Client: The target is an ASCH domain-containing protein from Streptomyces, and the site spans a helix, the loop after it and nearby strands.

The target sequence is MWPRVNGMRALELGTIGEMRERLNALVLAGRKTATTGLLAEYVEETEGLEFEGERLALLGNDGDCVATIEITGVELTSFGGVTWEHATAEGEGDRSLDEWRTGHRRFWEDIGTPVDEDTPLVCLRFRLSSPCAGT

The starting binder, a nanobody numbered sequentially along its chain, is QLQLVESGGGLVQAGGSLRLSCTASGFSYTMGWFRQGPGKEREFVASIFWGFGYTYYADSVKGRFTISRDNAKNTLYLQMNSLKSEDTAVYYCAASERYSFSHESLFDYWGKGTRVTVSS

The two are predicted to dock like this:
Amino acid sequence: MWPRVNGMRALELGTIGEMRERLNALVLAGRKTATTGLLAEYVEETEGLEFEGERLALLGNDGDCVATIEITGVELTSFGGVTWEHATAEGEGDRSLDEWRTGHRRFWEDIGTPVDEDTPLVCLRFRLSSPCAGT
Amino acid sequence: QLQLVESGGGLVQAGGSLRLSCTASGFSYTMGWFRQGPGKEREFVASIFWGFGYTYYADSVKGRFTISRDNAKNTLYLQMNSLKSEDTAVYYCAASERYSFSHESLFDYWGKGTRVTVSS
């Protein structure tokens, strides 16, 4: 089960440190409106996949809520089936699908969850929502 | 409002096979099978997602049961092979308005069930 903060499920982008700071900054600037997770990570999540209208707490490196986001779309696809539209919505500066795939394959390998063309992914679309409660 | 109707239950000998069907009156993101054996709590058997077709199985049936879905007909199937006496249960078709794996509380709609009896 993922953490809950302020009554919302958490969204933790990248790994703790510089990567998370960079990805969070892209969300806060309105450049990042999508993220990608592994379907296998949801097996133990009792509330299932995210859903349209769900609000999530975007977490900083210290575990505090830095923004609230609202899910605007949920799509299942394979790693090989990710669209350029989704990759660009992630806002991470990839110049092609090949760059997106190379970077994400390396990321998932580095954290011990390697992928292949058939690996199922959860593609989320979202937008910034209200400020975090008590912030 | 989503109606689910199971069929295909019956009496079968251990080691045999049986195929269950479930017709849905409309769309759902996840369909699945649960079962309740004599004196037991209802338990998850298998689920399948719409479109992408990802399948998930309880350990007790993995390798013996195959879930499938005909999205055009809104029909769910469970092929049960190598049946054992412990597979004796009422089998329920279930559907969810969300993508979910195995958590019963996330399934919004339920059929009345079809009985499977596995004899030795």

Consultant: Binder F49, F52, Y54, Y99 and F101 cover a patch around target L39, L49 and L76, while binder H103 and L106 meet the acidic loop at target T46 and E47. All structures and outcomes here are computed predictions, with no experimental test behind them.

Client: What about F to L at position 49, T to A at position 55 and H to E at position 103?

Consultant: This mutant ranks about level with the parent, our best design so far, which stays. The new leucine still meets target L39 and L76, binder position 55 makes no lasting contact, and E103 only grazes target T46.

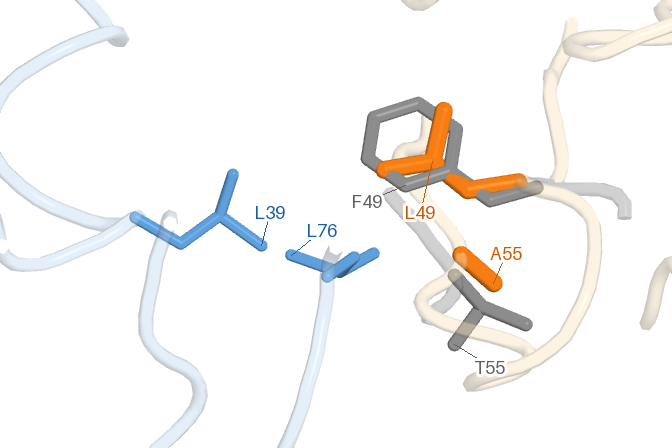
F to L at position 49 and T to A at position 55, with old side chains gray, new ones orange and target L39 and L76 blue. These views use one predicted model apiece and draw its polar contacts as dashes; some don't hold up in repeat predictions, and the text doesn't count them.

Client: And F to L at position 52 with F to V at position 101?

Consultant: Binding is predicted to be much weaker, and no reliable pose emerges. In the parent, F52 rests on target L76, T77 and P120, and F101 on target L39, Y42 and V43. Smaller side chains may cover these surfaces poorly.

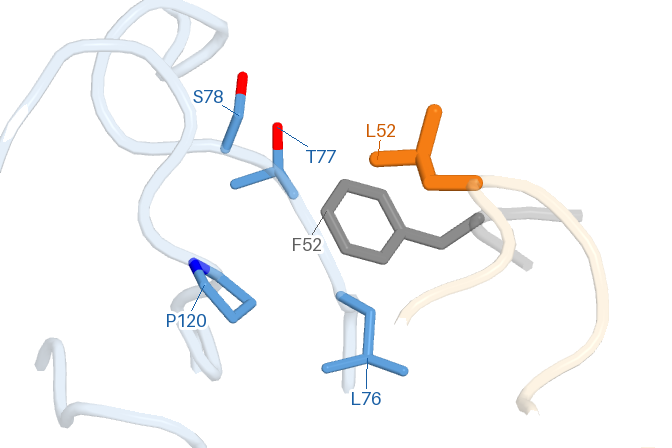
F to L at position 52, beside target L76, T77 and P120.

Client: F to Y at position 52, S to T at position 100 and H to L at position 103?

Consultant: That ranks higher and becomes the parent. Y52 keeps the ring's contacts, reaches target S78 and hydrogen-bonds to the target D118 backbone. Binder T100 and L103 merely brush the acidic loop, though no substitution can be credited separately.

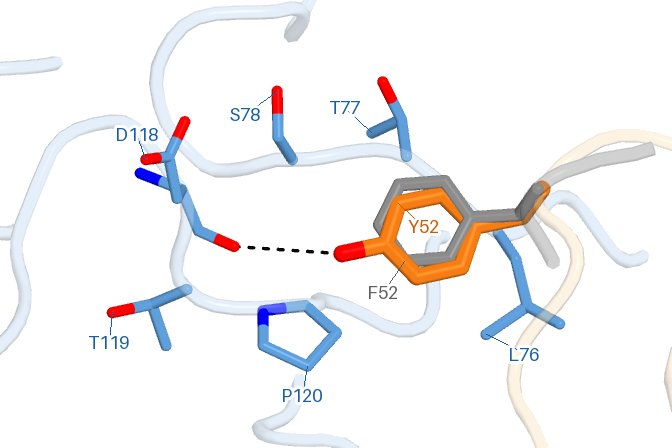
F to Y at position 52, with target L76, S78 and D118.

Client: Y to L at position 99?

Consultant: It ranks far lower, with no dependable pose. Y99 pairs backbone to backbone with target L49 and lies against it. Leucine has the same backbone, so the ring probably helps hold that pairing in place.

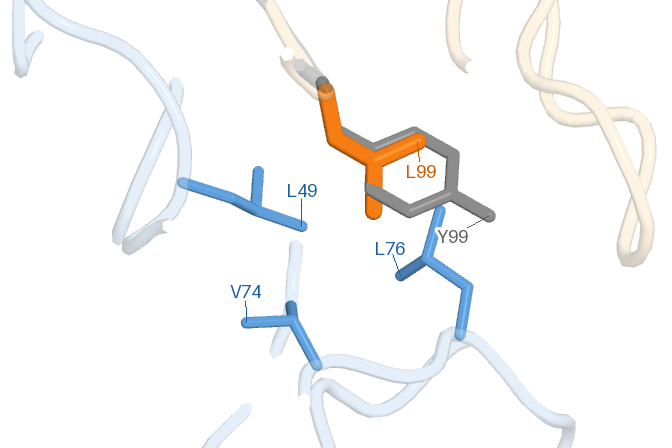
Y to L at position 99, near target L49, V74 and L76.

Client: G to D at position 51 with L to H at position 103?

Consultant: The pair is predicted to boost binding greatly, and both carry forward. The restored H103 hydrogen-bonds to the backbone of target V43 and E45, which a leucine side chain cannot do. Binder Y52 also moves its hydrogen bond to the target L76 backbone. D51 has no steady contact but could contribute indirectly.

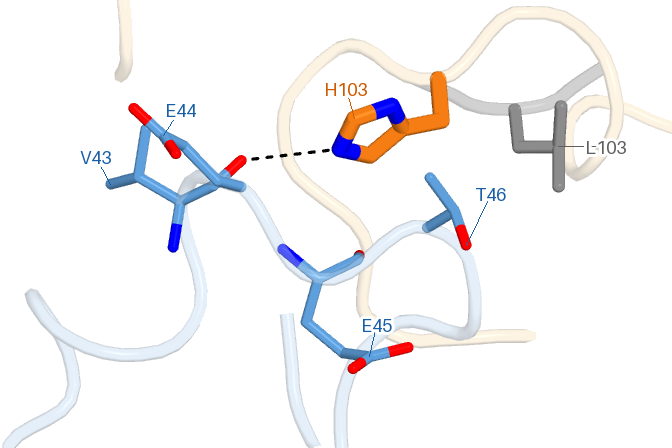
L to H at position 103, alongside target V43 through T46.

Client: Y to E at position 52, T to Q at position 100 and F to G at position 101?

Consultant: This mutant ranks far lower and cannot be placed with confidence. It removes the rings lying on target L76 and on the helix at target L39, Y42 and V43, plausibly sacrificing hydrophobic packing.

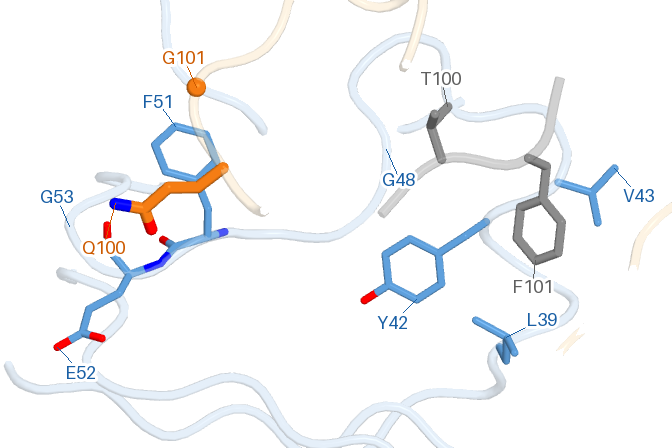
F to G at position 101 and T to Q at position 100, laid onto the parent's pose near target L39, Y42 and G48.

Client: Y to K at position 29?

Consultant: It is predicted to bind more tightly and becomes the parent. Neither side chain steadily touches the target, so the contacts do not explain the gain.

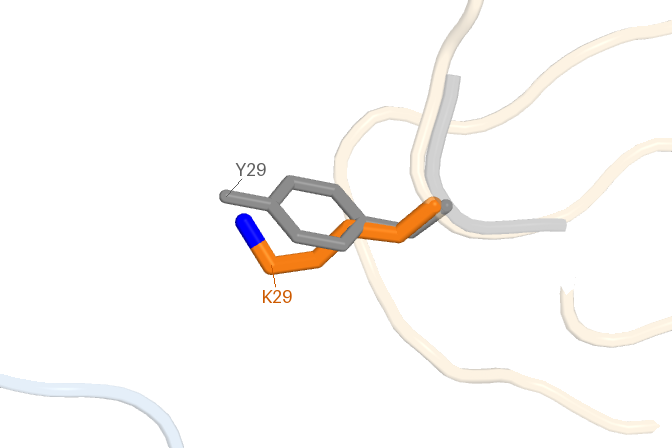
Y to K at position 29, with no target residue close enough to draw.

Client: R to Y at position 98?

Consultant: That is predicted to diminish binding sharply. Tyrosine still leans on target F51 but loses arginine's hydrogen bonds to the backbone of target E47 and L49. Those bonds seem to outweigh any repulsion between arginine and target R9.

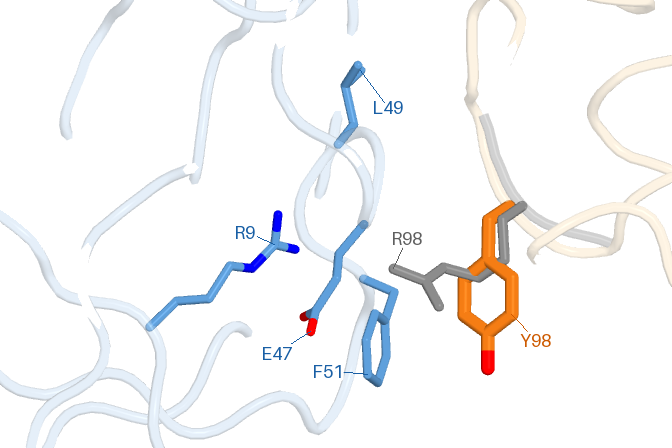
R to Y at position 98, among target R9, E47, L49 and F51.

Client: H to K at position 103?

Consultant: It ranks lower. Lysine forms a salt bridge with target E47 but gives up the backbone bonds to target V43 and E45. Histidine's fit apparently matters more than complementary charge.

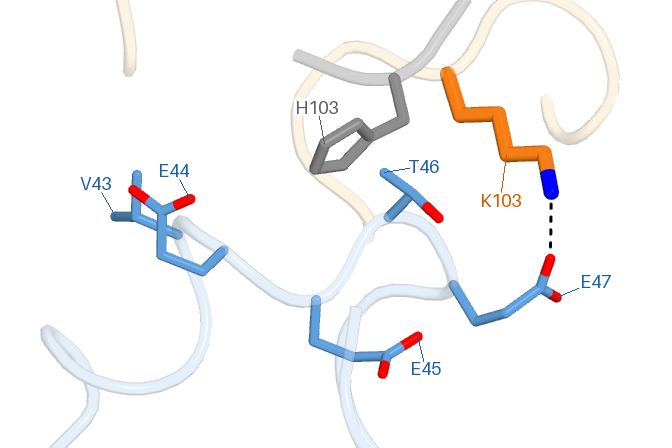
H to K at position 103, beside target V43 through E47.

Client: T to R at position 100?

Consultant: Predicted binding is much weaker. Where threonine skims target G48, arginine gains a salt bridge and a backbone hydrogen bond with target E47. However, binder R98 loses its own bond there and F49 leaves target L39, suggesting that the newcomer disrupts its neighbours.

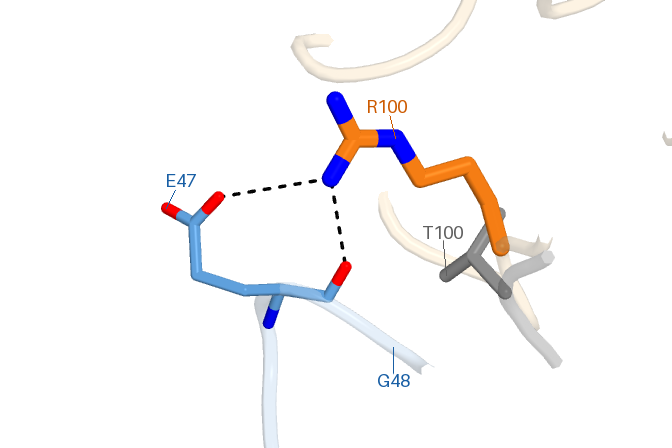
T to R at position 100, with target E47 and G48.

Client: F to I at position 49, Y to F at position 52 and H to E at position 103?

Consultant: Together they rank lower. I49 keeps target L76 but loses target L39 and L49, while binder F52 and E103 lack their predecessors' hydrogen bonds to the target backbone. Any of these losses could contribute.

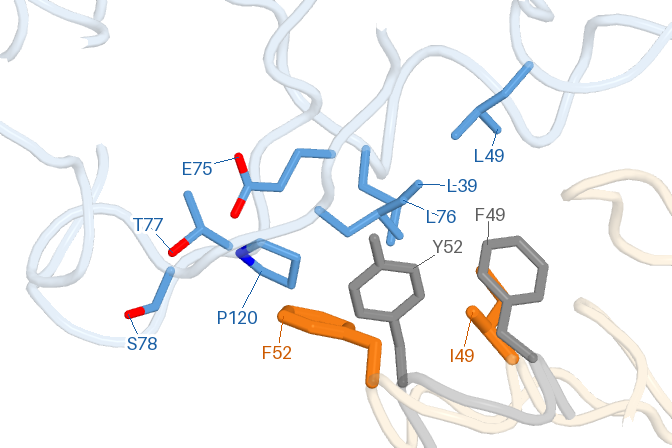
Y to F at position 52 and F to I at position 49, near target L39, L49 and L76.

Client: And H to E at position 103 alone?

Consultant: This is predicted to bind more weakly. Glutamate still touches target T46, but the bonds to target V43 and E45 disappear. A carboxylate cannot donate hydrogen bonds, and its charge probably suits the acidic loop poorly.

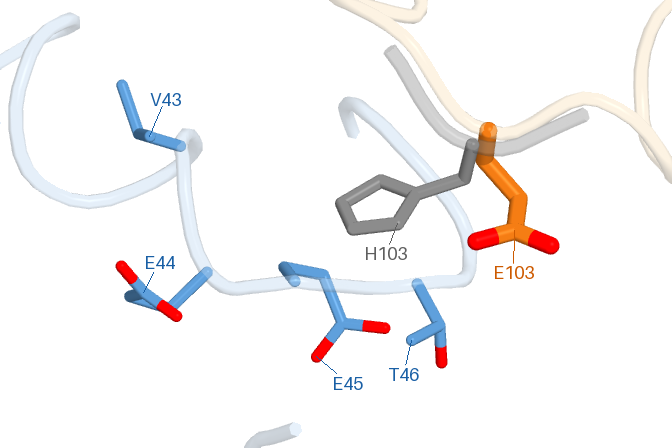
H to E at position 103, next to target V43 through T46.

Client: Y to R at position 52 with Y to F at position 54?

Consultant: The mutant ranks far lower. R52 preserves the packing and backbone bond at target L76, but F54 loses touch with that residue, and binder F49 with target L49. These modest changes only partly explain so large a drop.

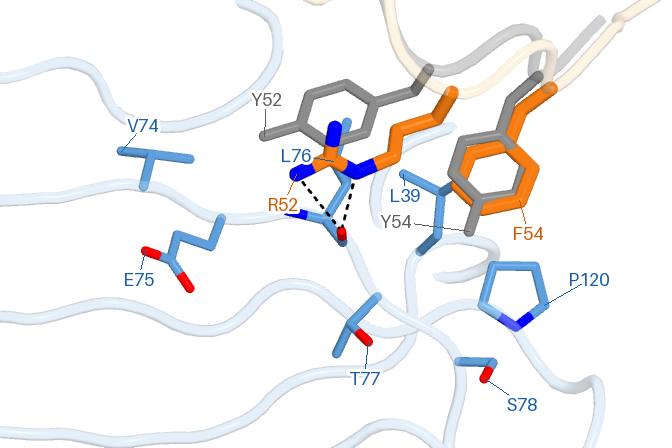
Y to R at position 52 and Y to F at position 54, with target L39, L76 and P120.

Client: F to Y at position 49 with F to D at position 101?

Consultant: They are predicted to diminish binding severely, leaving no trustworthy pose. Both phenylalanines sit on the hydrophobic surface around target L39, where burying a hydroxyl or a charge is likely to be costly.

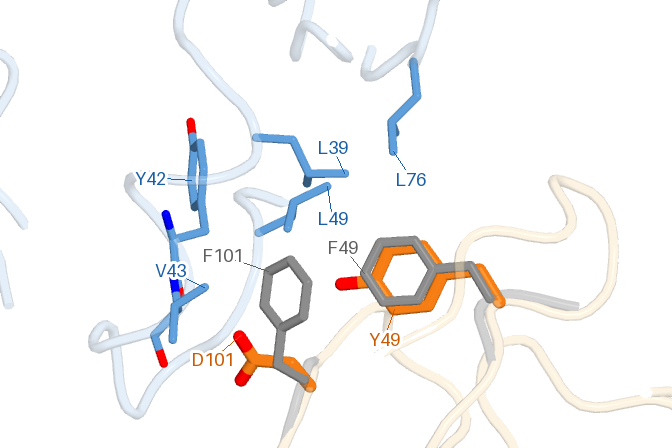
F to Y at position 49 and F to D at position 101, laid onto the parent's pose near target L39, Y42 and L76.

Client: Y to F at position 54 with H to R at position 103?

Consultant: That ranks far below the parent. F54 keeps target L39 but loses target L76 and P120. R103 trades histidine's backbone bonds for a salt bridge with target E47, and binder R98 loses its bond to target L49. Either substitution may be responsible.

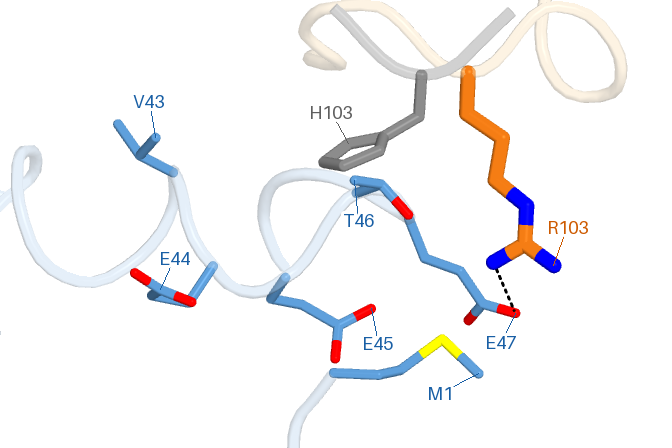
H to R at position 103, near target V43 through E47.

Client: Y to K at position 52?

Consultant: Weaker binding is predicted. Lysine retains the packing and backbone bond at target L76, yet binder Y54 loses that residue and F49 loses target L49. The tyrosine ring may help organize the neighbouring aromatics.

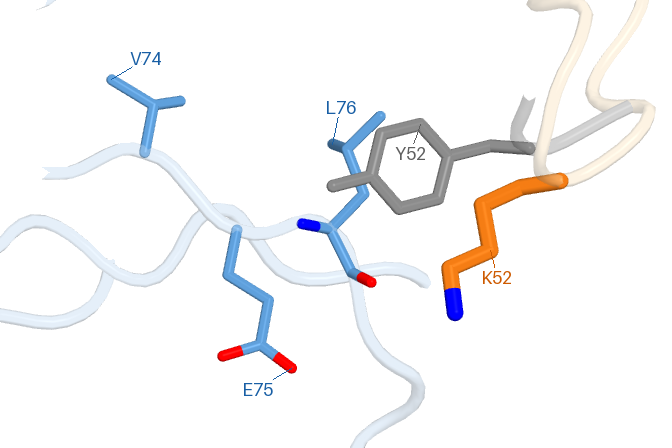
Y to K at position 52, beside target V74, E75 and L76.

Client: R to Y at position 98 with H to T at position 103?

Consultant: It ranks lower. The pose shifts, and T103 hydrogen-bonds to target T46 and E47 in place of V43 and E45. Y98 lacks arginine's backbone bonds, and binder F49 and F101 leave target L39. The new polar contacts seem to compensate only in part.

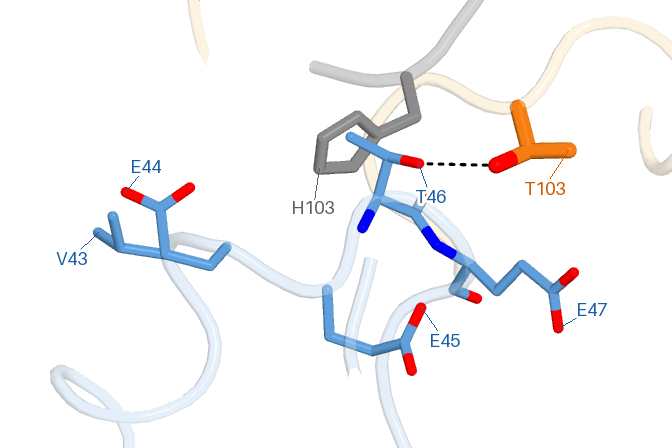
H to T at position 103, with target V43 through E47.

Client: Which design is best overall?

Consultant: The parent that carries Y to K at position 29, G to D at position 51, F to Y at position 52 and S to T at position 100. It ranks far above the start, with a confidently predicted interface.

Its sequence is QLQLVESGGGLVQAGGSLRLSCTASGFSKTMGWFRQGPGKEREFVASIFWDYGYTYYADSVKGRFTISRDNAKNTLYLQMNSLKSEDTAVYYCAASERYTFSHESLFDYWGKGTRVTVSS

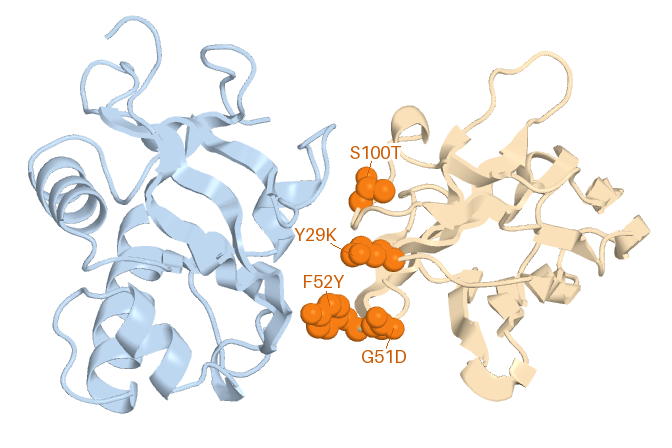
The whole final complex, with the target pale blue, the binder pale orange and side chains that differ from the start as orange spheres.

Client: So what does this target want from a binder?

Consultant: The predictions favor an aromatic cover over target L39, V43, L49 and L76, supplied by binder F49, Y52, Y54, Y56, Y99 and F101, although leucine appears tolerated at position 49. They also favor hydrogen bonds to the target backbone, from binder Y52, R98, H103 and the main chain of Y99. Binder K29, D51 and T100 belong to the preferred design but have little or no contact.

They disfavor shrinking or charging the aromatics at positions 52, 99 and 101, though position 101 changes only alongside others. Replacing R98 or H103 is also best avoided, as is pursuing target E47 with positive charges at position 100 or 103: in these models, each such salt bridge comes at the expense of existing hydrogen bonds to the target backbone.